# Designing a minibinder against a flavin reductase like domain-containing protein

The target, a flavin reductase like domain-containing protein from Flavobacteriales: MSIDPKAFRNRCGDFATGVTIICSKDENNEVHGMTANGFMSVSLDPALIVVSIGKNQKTHGLIKAAGEYSVNILAESQMPVSNHFAGRPDPELNLEFGEVDNIPILKECISYFTAKVTAMHDEGDHTLFIGEVQAMDTVKEEAPLLFHAGRYNAIKEQS

The starting minibinder: GKPPFDFFNEDLFLYFDFKDLEDLAKEAREYAKNYLKYYGLSDKNFEEYYEEYYKQAKELWLLLQ

Nothing here is measured; every structure and every effect on binding is a model's prediction.

## The binder's loop and the target's Arg9 and Phe147

If the binder is given p.Asp6Ser, p.Phe13Trp and p.Tyr31Ser, it is predicted to bind about as well as before. Ser6 loses the aspartate's hydrogen bonds to target His32, Lys58 and Thr59, while Trp13 still rests against target Arg9. Ser31 bonds to the backbone of target Gly87, perhaps compensating. The starting sequence remains the working design.

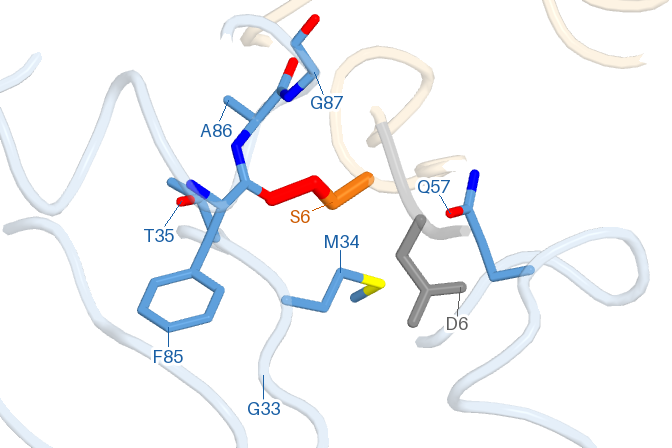
The p.Asp6Ser swap near target Met34 and Gln57, with the old side chain gray, the new one orange and target residues blue. In every panel, a dashed line is a polar contact in that particular model; some don't hold up in repeat predictions, and the text doesn't count them.

Predicted binding improves after p.Phe13His, p.Leu14Gly and p.Leu60Tyr. Phe13 lay against target Arg9, whereas the polar ring of His13 meets target Cys12 and Gly13 and hydrogen-bonds to the Cys12 backbone. Gly14 gives up the leucine's contact with target Phe147, and Tyr60 grazes target Arg9. No single swap can be credited, and all three enter the working design.

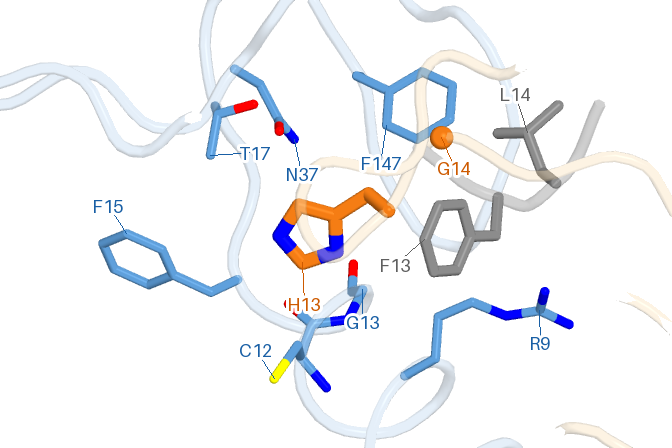
The p.Phe13His and p.Leu14Gly swaps near target Arg9, Cys12 and Phe147.

Together, p.Pro4Lys, p.Asp11Ser and p.Tyr15Leu are predicted to improve binding. Pro4 touched target Lys58; Lys4 instead pairs its backbone with target Val31 and Gly33, using an amide hydrogen that proline lacks. Binder Pro3 settles against target Val31, Phe85 and Phe97. Ser11 reaches target Ala36, and Leu15 finds target Phe147 and Tyr152, whose rings suit a hydrophobic partner. These swaps are kept.

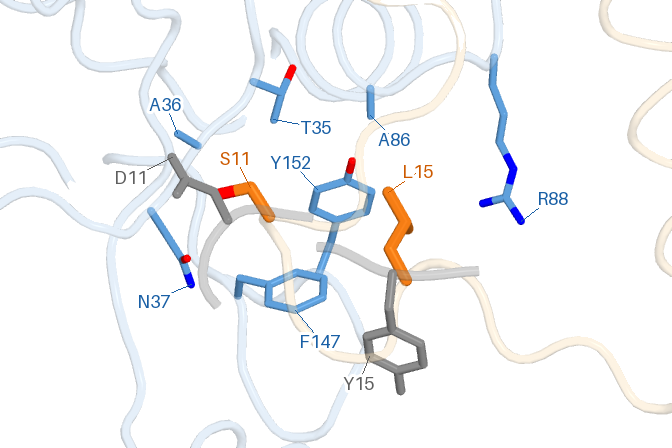
The p.Tyr15Leu and p.Asp11Ser swaps near target Ala36, Phe147 and Tyr152.

The candidate bearing p.Pro3Tyr, p.His13Phe, p.Leu15Tyr and p.Leu64Ser is predicted to stick far less well than the working design. Tyr3 retains only target Phe97. Phe13 moves from target Arg9 and Cys12 to Phe147, while Tyr15 leaves the target's aromatic rings for Arg9. Small Ser64 loses the leucine's hold on target Pro5 and Arg9. The loop appears to be reseated, and the candidate is dropped.

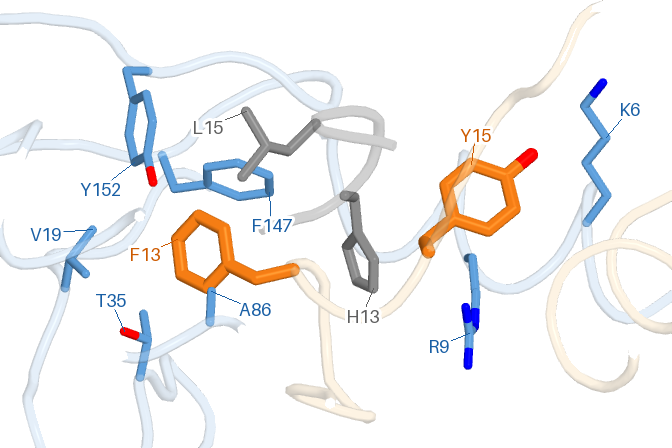
The p.Leu15Tyr and p.His13Phe swaps near target Arg9, Phe147 and Tyr152.

## The binder's loop and first helix

Given p.Phe5Lys, p.Asp6Glu, p.Glu10Met and p.Lys37Arg, the binder is expected to bind far worse. Phe5 lay against target His84, Phe85 and Pro89, a ring-rich surface where charged Lys5 finds no steady contact. The pose shifts, Glu6 and Met10 lose their predecessors' hydrogen bonds, and Arg37 lacks the salt bridge to target Glu92. Blame cannot be apportioned, and none is kept.

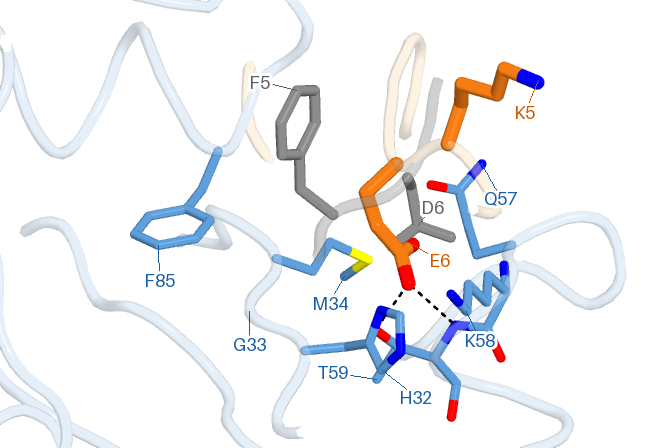
The p.Asp6Glu and p.Phe5Lys swaps near target Lys58, Thr59 and Phe85.

Computed binding deteriorates sharply after p.Leu12Val, p.Glu27Asp and p.Tyr38Leu. Leu12 spanned target Val19, Thr35, Ala36, Asn37, Phe147 and Tyr152; shorter Val12 reaches only Thr35 and Phe147. Leu38 keeps target Pro91 but loses His84 and Leu93. Asp27 preserves the salt bridge to target Arg88, so lost packing seems the likelier cause. The working design stands.

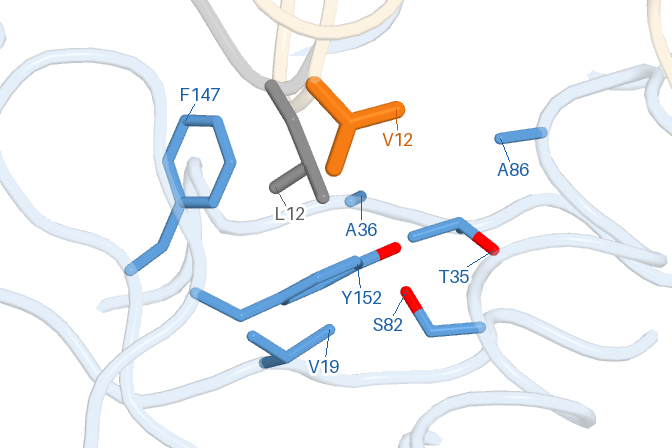
The p.Leu12Val swap near target Val19, Thr35, Phe147 and Tyr152.

The pair p.Tyr31Met and p.Glu48Lys is predicted to improve binding. Tyr31 lay against target Gly87 and Pro89; flexible Met31 lies along Arg88 and Pro89, and binder Asn34 gains a bond to the Pro89 backbone. Position 48 has no steady target contact before or after, though its charge reversal could act indirectly. Both swaps are carried forward.

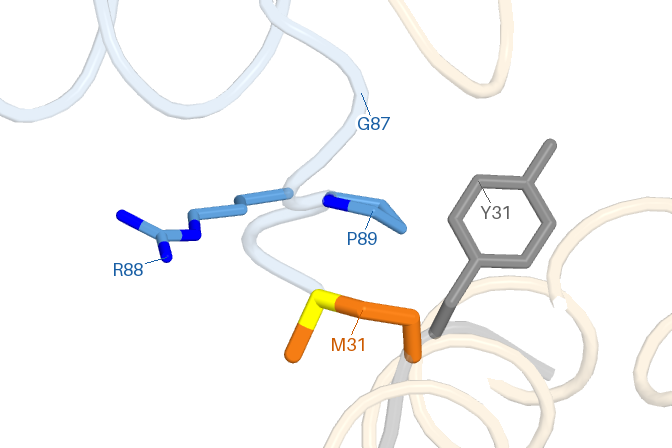
The p.Tyr31Met swap beside target Gly87, Arg88 and Pro89.

## The loop around target Gln57 and Ala86

The candidate bearing p.Phe8Asp, p.Asn9Gln and p.Phe16Tyr is expected to stick far less well than the working design, and is discarded. Previously, Asn9 hydrogen-bonded to the backbones of target Thr35, Phe85 and Ala86, while the backbones of Phe8 and Phe16 bonded to target Gln57 and Arg9, respectively. Glutamine may be too long for the asparagine's site, but the candidate cannot be placed reliably enough to tell.

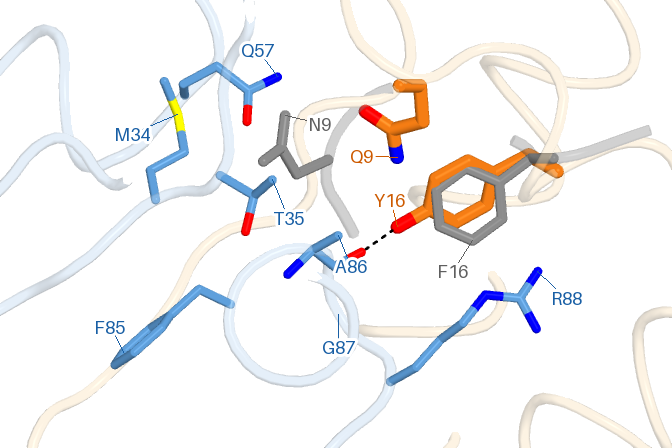
The p.Asn9Gln and p.Phe16Tyr swaps near target Thr35, Ala86 and Arg88.

With p.Asp6Glu and p.Phe7Leu, the binder is predicted to bind no differently. Glu6 reproduces the aspartate's hydrogen bonds to target His32, Lys58 and Thr59, so glutamate can fit here. Leu7 loses the phenylalanine's contact with target Pro89 and only brushes Gly87. The working design is unchanged.

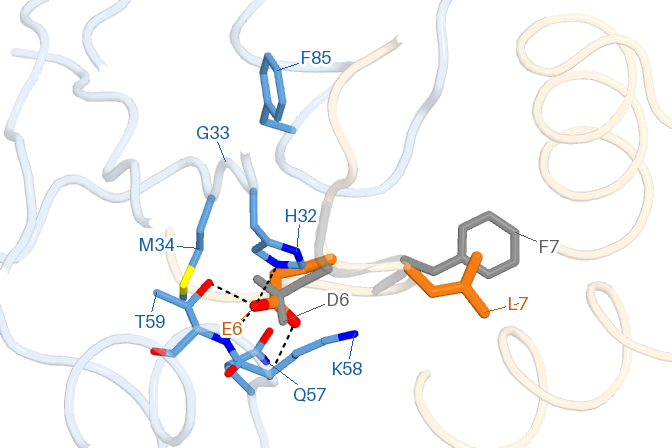
The p.Asp6Glu and p.Phe7Leu swaps, with target His32, Lys58 and Thr59.

Modelled binding falls steeply after p.Asn9Asp and p.His13Phe. Asp9 loses the side-chain bonds to the backbones of target Thr35 and Phe85. Asparagine can donate hydrogen bonds to carbonyls and charged aspartate cannot, which may explain the loss. Phe13 keeps the histidine's contacts with target Arg9 and Cys12. Neither swap is retained.

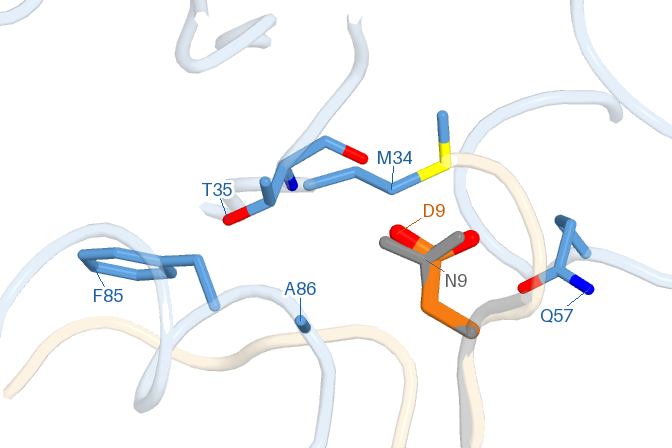
The p.Asn9Asp swap near target Thr35, Phe85 and Ala86.

Combining p.Asp6Asn and p.Phe16Leu is expected to impair binding. Asn6 still bonds to target Lys58 and Thr59 but loses His32. Leu16 only skims target Arg9 and Arg88, where Phe16 made a backbone bond and packed, respectively. Since serine was tolerated at position 6 in an earlier combination, the missing ring may matter more. The candidate is set aside.

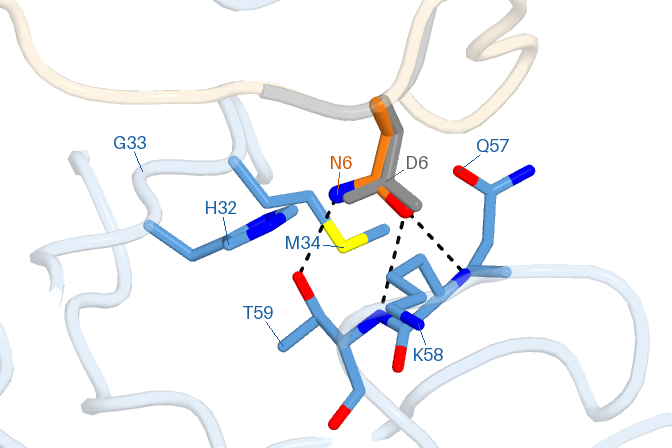
The p.Asp6Asn swap near target His32, Lys58 and Thr59.

The binder bearing p.Pro3Tyr and p.Asn9Asp is predicted to stick far less well than the working design. Tyr3 keeps the proline's partners, adds target Leu95 and bonds to the backbone of target Phe97. Asp9 bonds to target Thr35 this time but again misses Phe85. Its recurrence with a different companion swap points toward Asp9 without isolating it. Neither is kept.

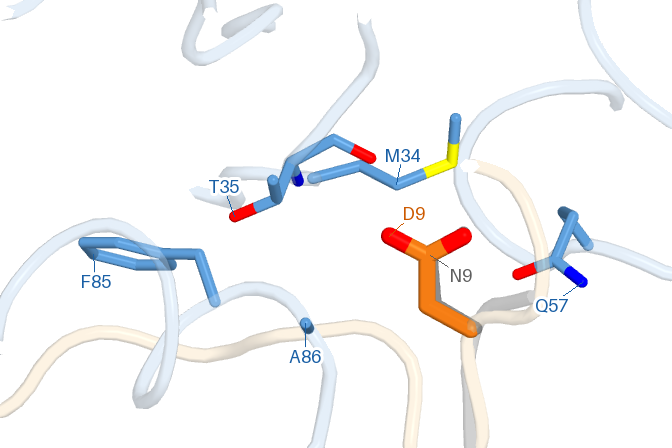
The p.Asn9Asp swap beside target Met34, Thr35 and Phe85.

Given p.Phe7Leu, p.Glu10Pro, p.Asn45Asp and p.Glu51Lys, the binder is predicted to bind better. Leu7 loses target Pro89, Pro10 gives up a hydrogen bond to target Gln57, and positions 45 and 51 make no steady target contact. These changes do not explain the gain. Proline may stiffen the loop favorably, and binder Leu15, Phe16 and Tyr38 pick up target Arg88, Ala86 and Leu93, respectively. This candidate becomes the working design.

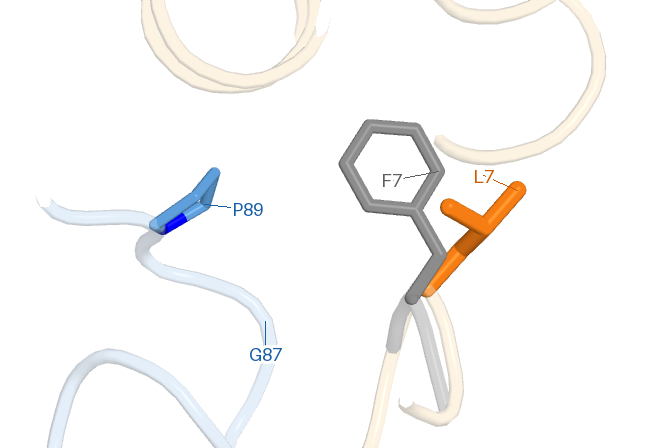
The p.Phe7Leu swap near target Gly87 and Pro89.

## The binder's N-terminal stretch and its surroundings

Predicted binding deteriorates greatly after p.Pro3Trp, p.Lys4Tyr and p.Phe5Gln. Trp3 leaves target Val31 and reaches Leu95 and Glu96. Tyr4 keeps the backbone pairing but cannot form the lysine's salt bridge to target Glu30. Gln5 hydrogen-bonds to target His84 yet loses Gly87 and Pro89, suggesting that polar bonds substitute poorly for the ring's packing. The candidate is dropped.

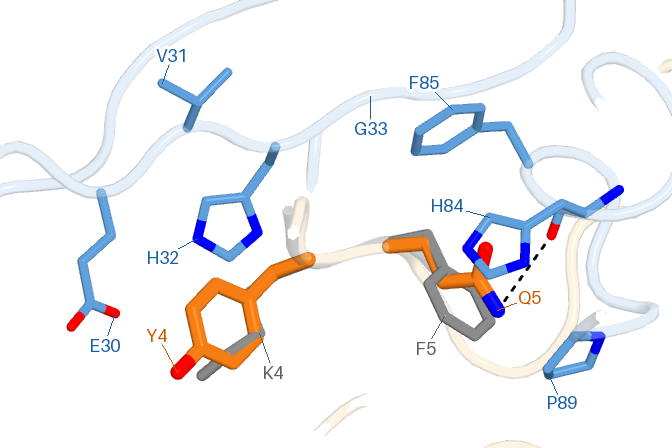
The p.Lys4Tyr and p.Phe5Gln swaps near target Glu30, His84 and Pro89.

The pair p.Asp6Glu and p.Leu62Glu makes no difference to modelled binding. Glu6 retains the bonds to target Lys58 and Thr59 and adds contacts with His32 and Met34, while binder Tyr38 loses target Leu93. Position 62, in the second helix, has no steady target contact either way. Neither swap is adopted.

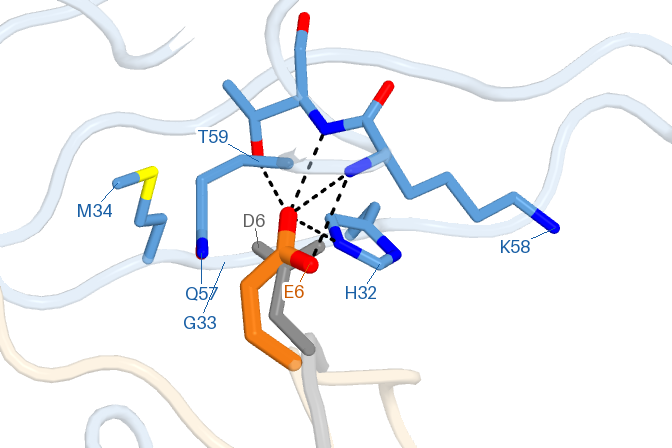
The p.Asp6Glu swap near target His32, Met34 and Thr59.

The candidate bearing p.Asp6Glu and p.Asp23Glu is expected to stick about as well as the working design, which stays. Glu6 again bonds to target His32, and position 23, in the first helix, keeps its charge and makes no steady target contact.

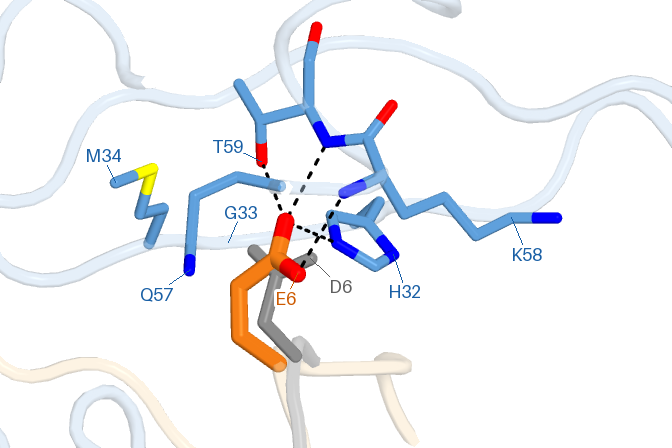
The p.Asp6Glu swap beside target His32, Gln57 and Lys58.

With p.Asp6Glu and p.Trp61Tyr, the binder is predicted to bind much as before. Neither ring at position 61 engages the target steadily, and Glu6 repeats its hydrogen bonds. Its added contacts seem to bring no net benefit, so the working design keeps Asp6.

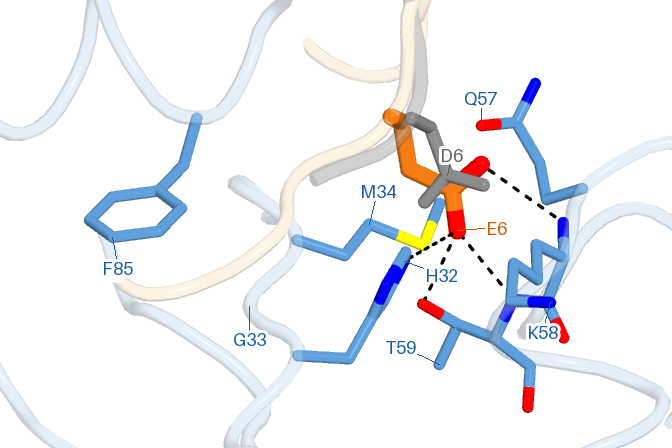
The p.Asp6Glu swap with target His32, Lys58 and Thr59.

Computed binding worsens greatly after p.Lys4Gln and p.Pro10Thr. Gln4 bonds to target Asp26, abandoning the Glu30 salt bridge and the backbone pairing with Val31 and Gly33, and binder Pro3 leaves its hydrophobic patch. Thr10 gains bonds to target Thr35 and Gln57, apparently too little to offset the displaced N-terminus. Both swaps are discarded.

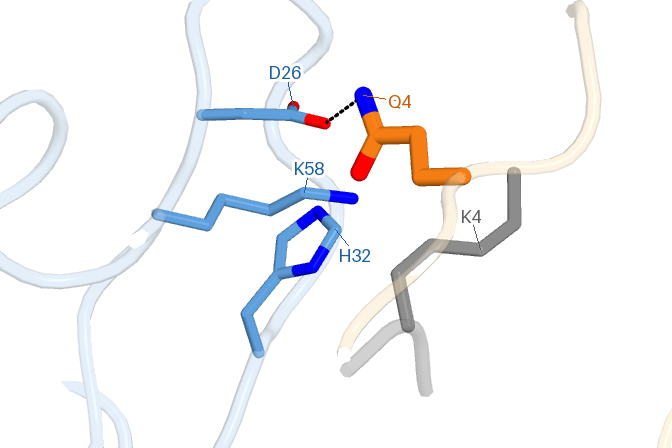
The p.Lys4Gln swap near target Asp26, His32 and Lys58.

Together, p.Lys4Gln, p.Asn9Tyr, p.Leu12Met and p.Leu64Tyr are expected to impair binding severely. Gln4 keeps the backbone pairing here but again lacks the salt bridge. Bulky Tyr9 loses the bonds to target Thr35 and Phe85. Met12 and Tyr64 preserve their predecessors' contacts, making positions 4 and 9 the likelier causes. The working design stands.

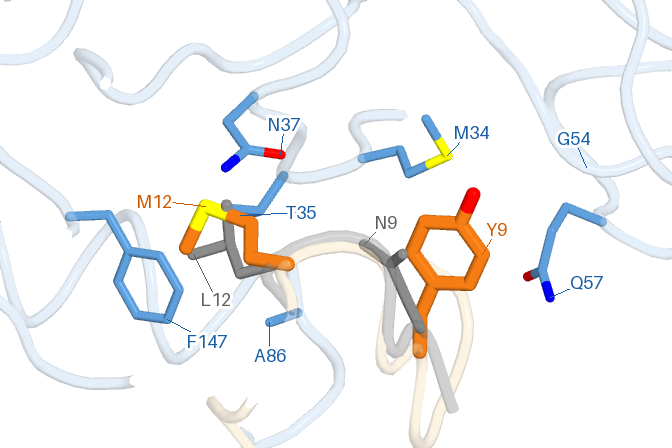
The p.Leu12Met and p.Asn9Tyr swaps near target Thr35, Ala86 and Phe147.

## What the target wants from a binder

The best design overall is the working design completed by p.Phe7Leu, p.Glu10Pro, p.Asn45Asp and p.Glu51Lys, and it is predicted to bind far better than the start, with a confidently modelled interface.

Its sequence: GKPKFDLFNPSLHGLFDFKDLEDLAKEAREMAKNYLKYYGLSDKDFEKYYKEYYKQAKEYWLLLQ

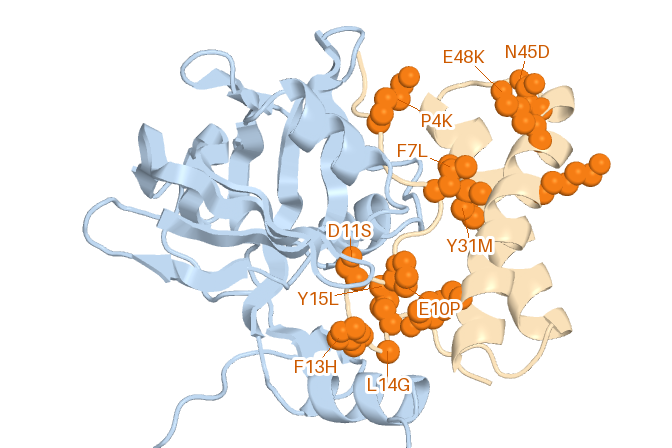
The final complex, with the target pale blue, the binder pale orange and side chains that differ from the start as orange spheres.

The predictions favor an extended binder loop carrying most of the interface, although swaps made in groups leave individual roles inferred. They favor compact Pro3 against target Val31, Phe85 and Phe97, positive Lys4 beside target Glu30 with its backbone paired, and aromatic Phe5 against target His84, Phe85 and Pro89. Position 6 accepts either acidic residue near target Lys58 and Thr59. Position 9 appears to need asparagine's short amide for the target backbone.

Further along, they favor His13 by target Cys12, hydrophobic Leu12 and Leu15 against target Phe147 and Tyr152, and Phe16 beside target Arg88. From the helices, Glu27 and Lys37 pair with target Arg88 and Glu92, Met31 and Tyr38 cover target Pro89 and Pro91, and Leu64 meets target Pro5.

The predictions disfavor combinations that replace binder Asn9, remove the charge at position 4, put large rings at 3 or polar residues at 5, or shorten the side chains at 12 and 38. Added contacts alone are no guarantee of better predicted binding.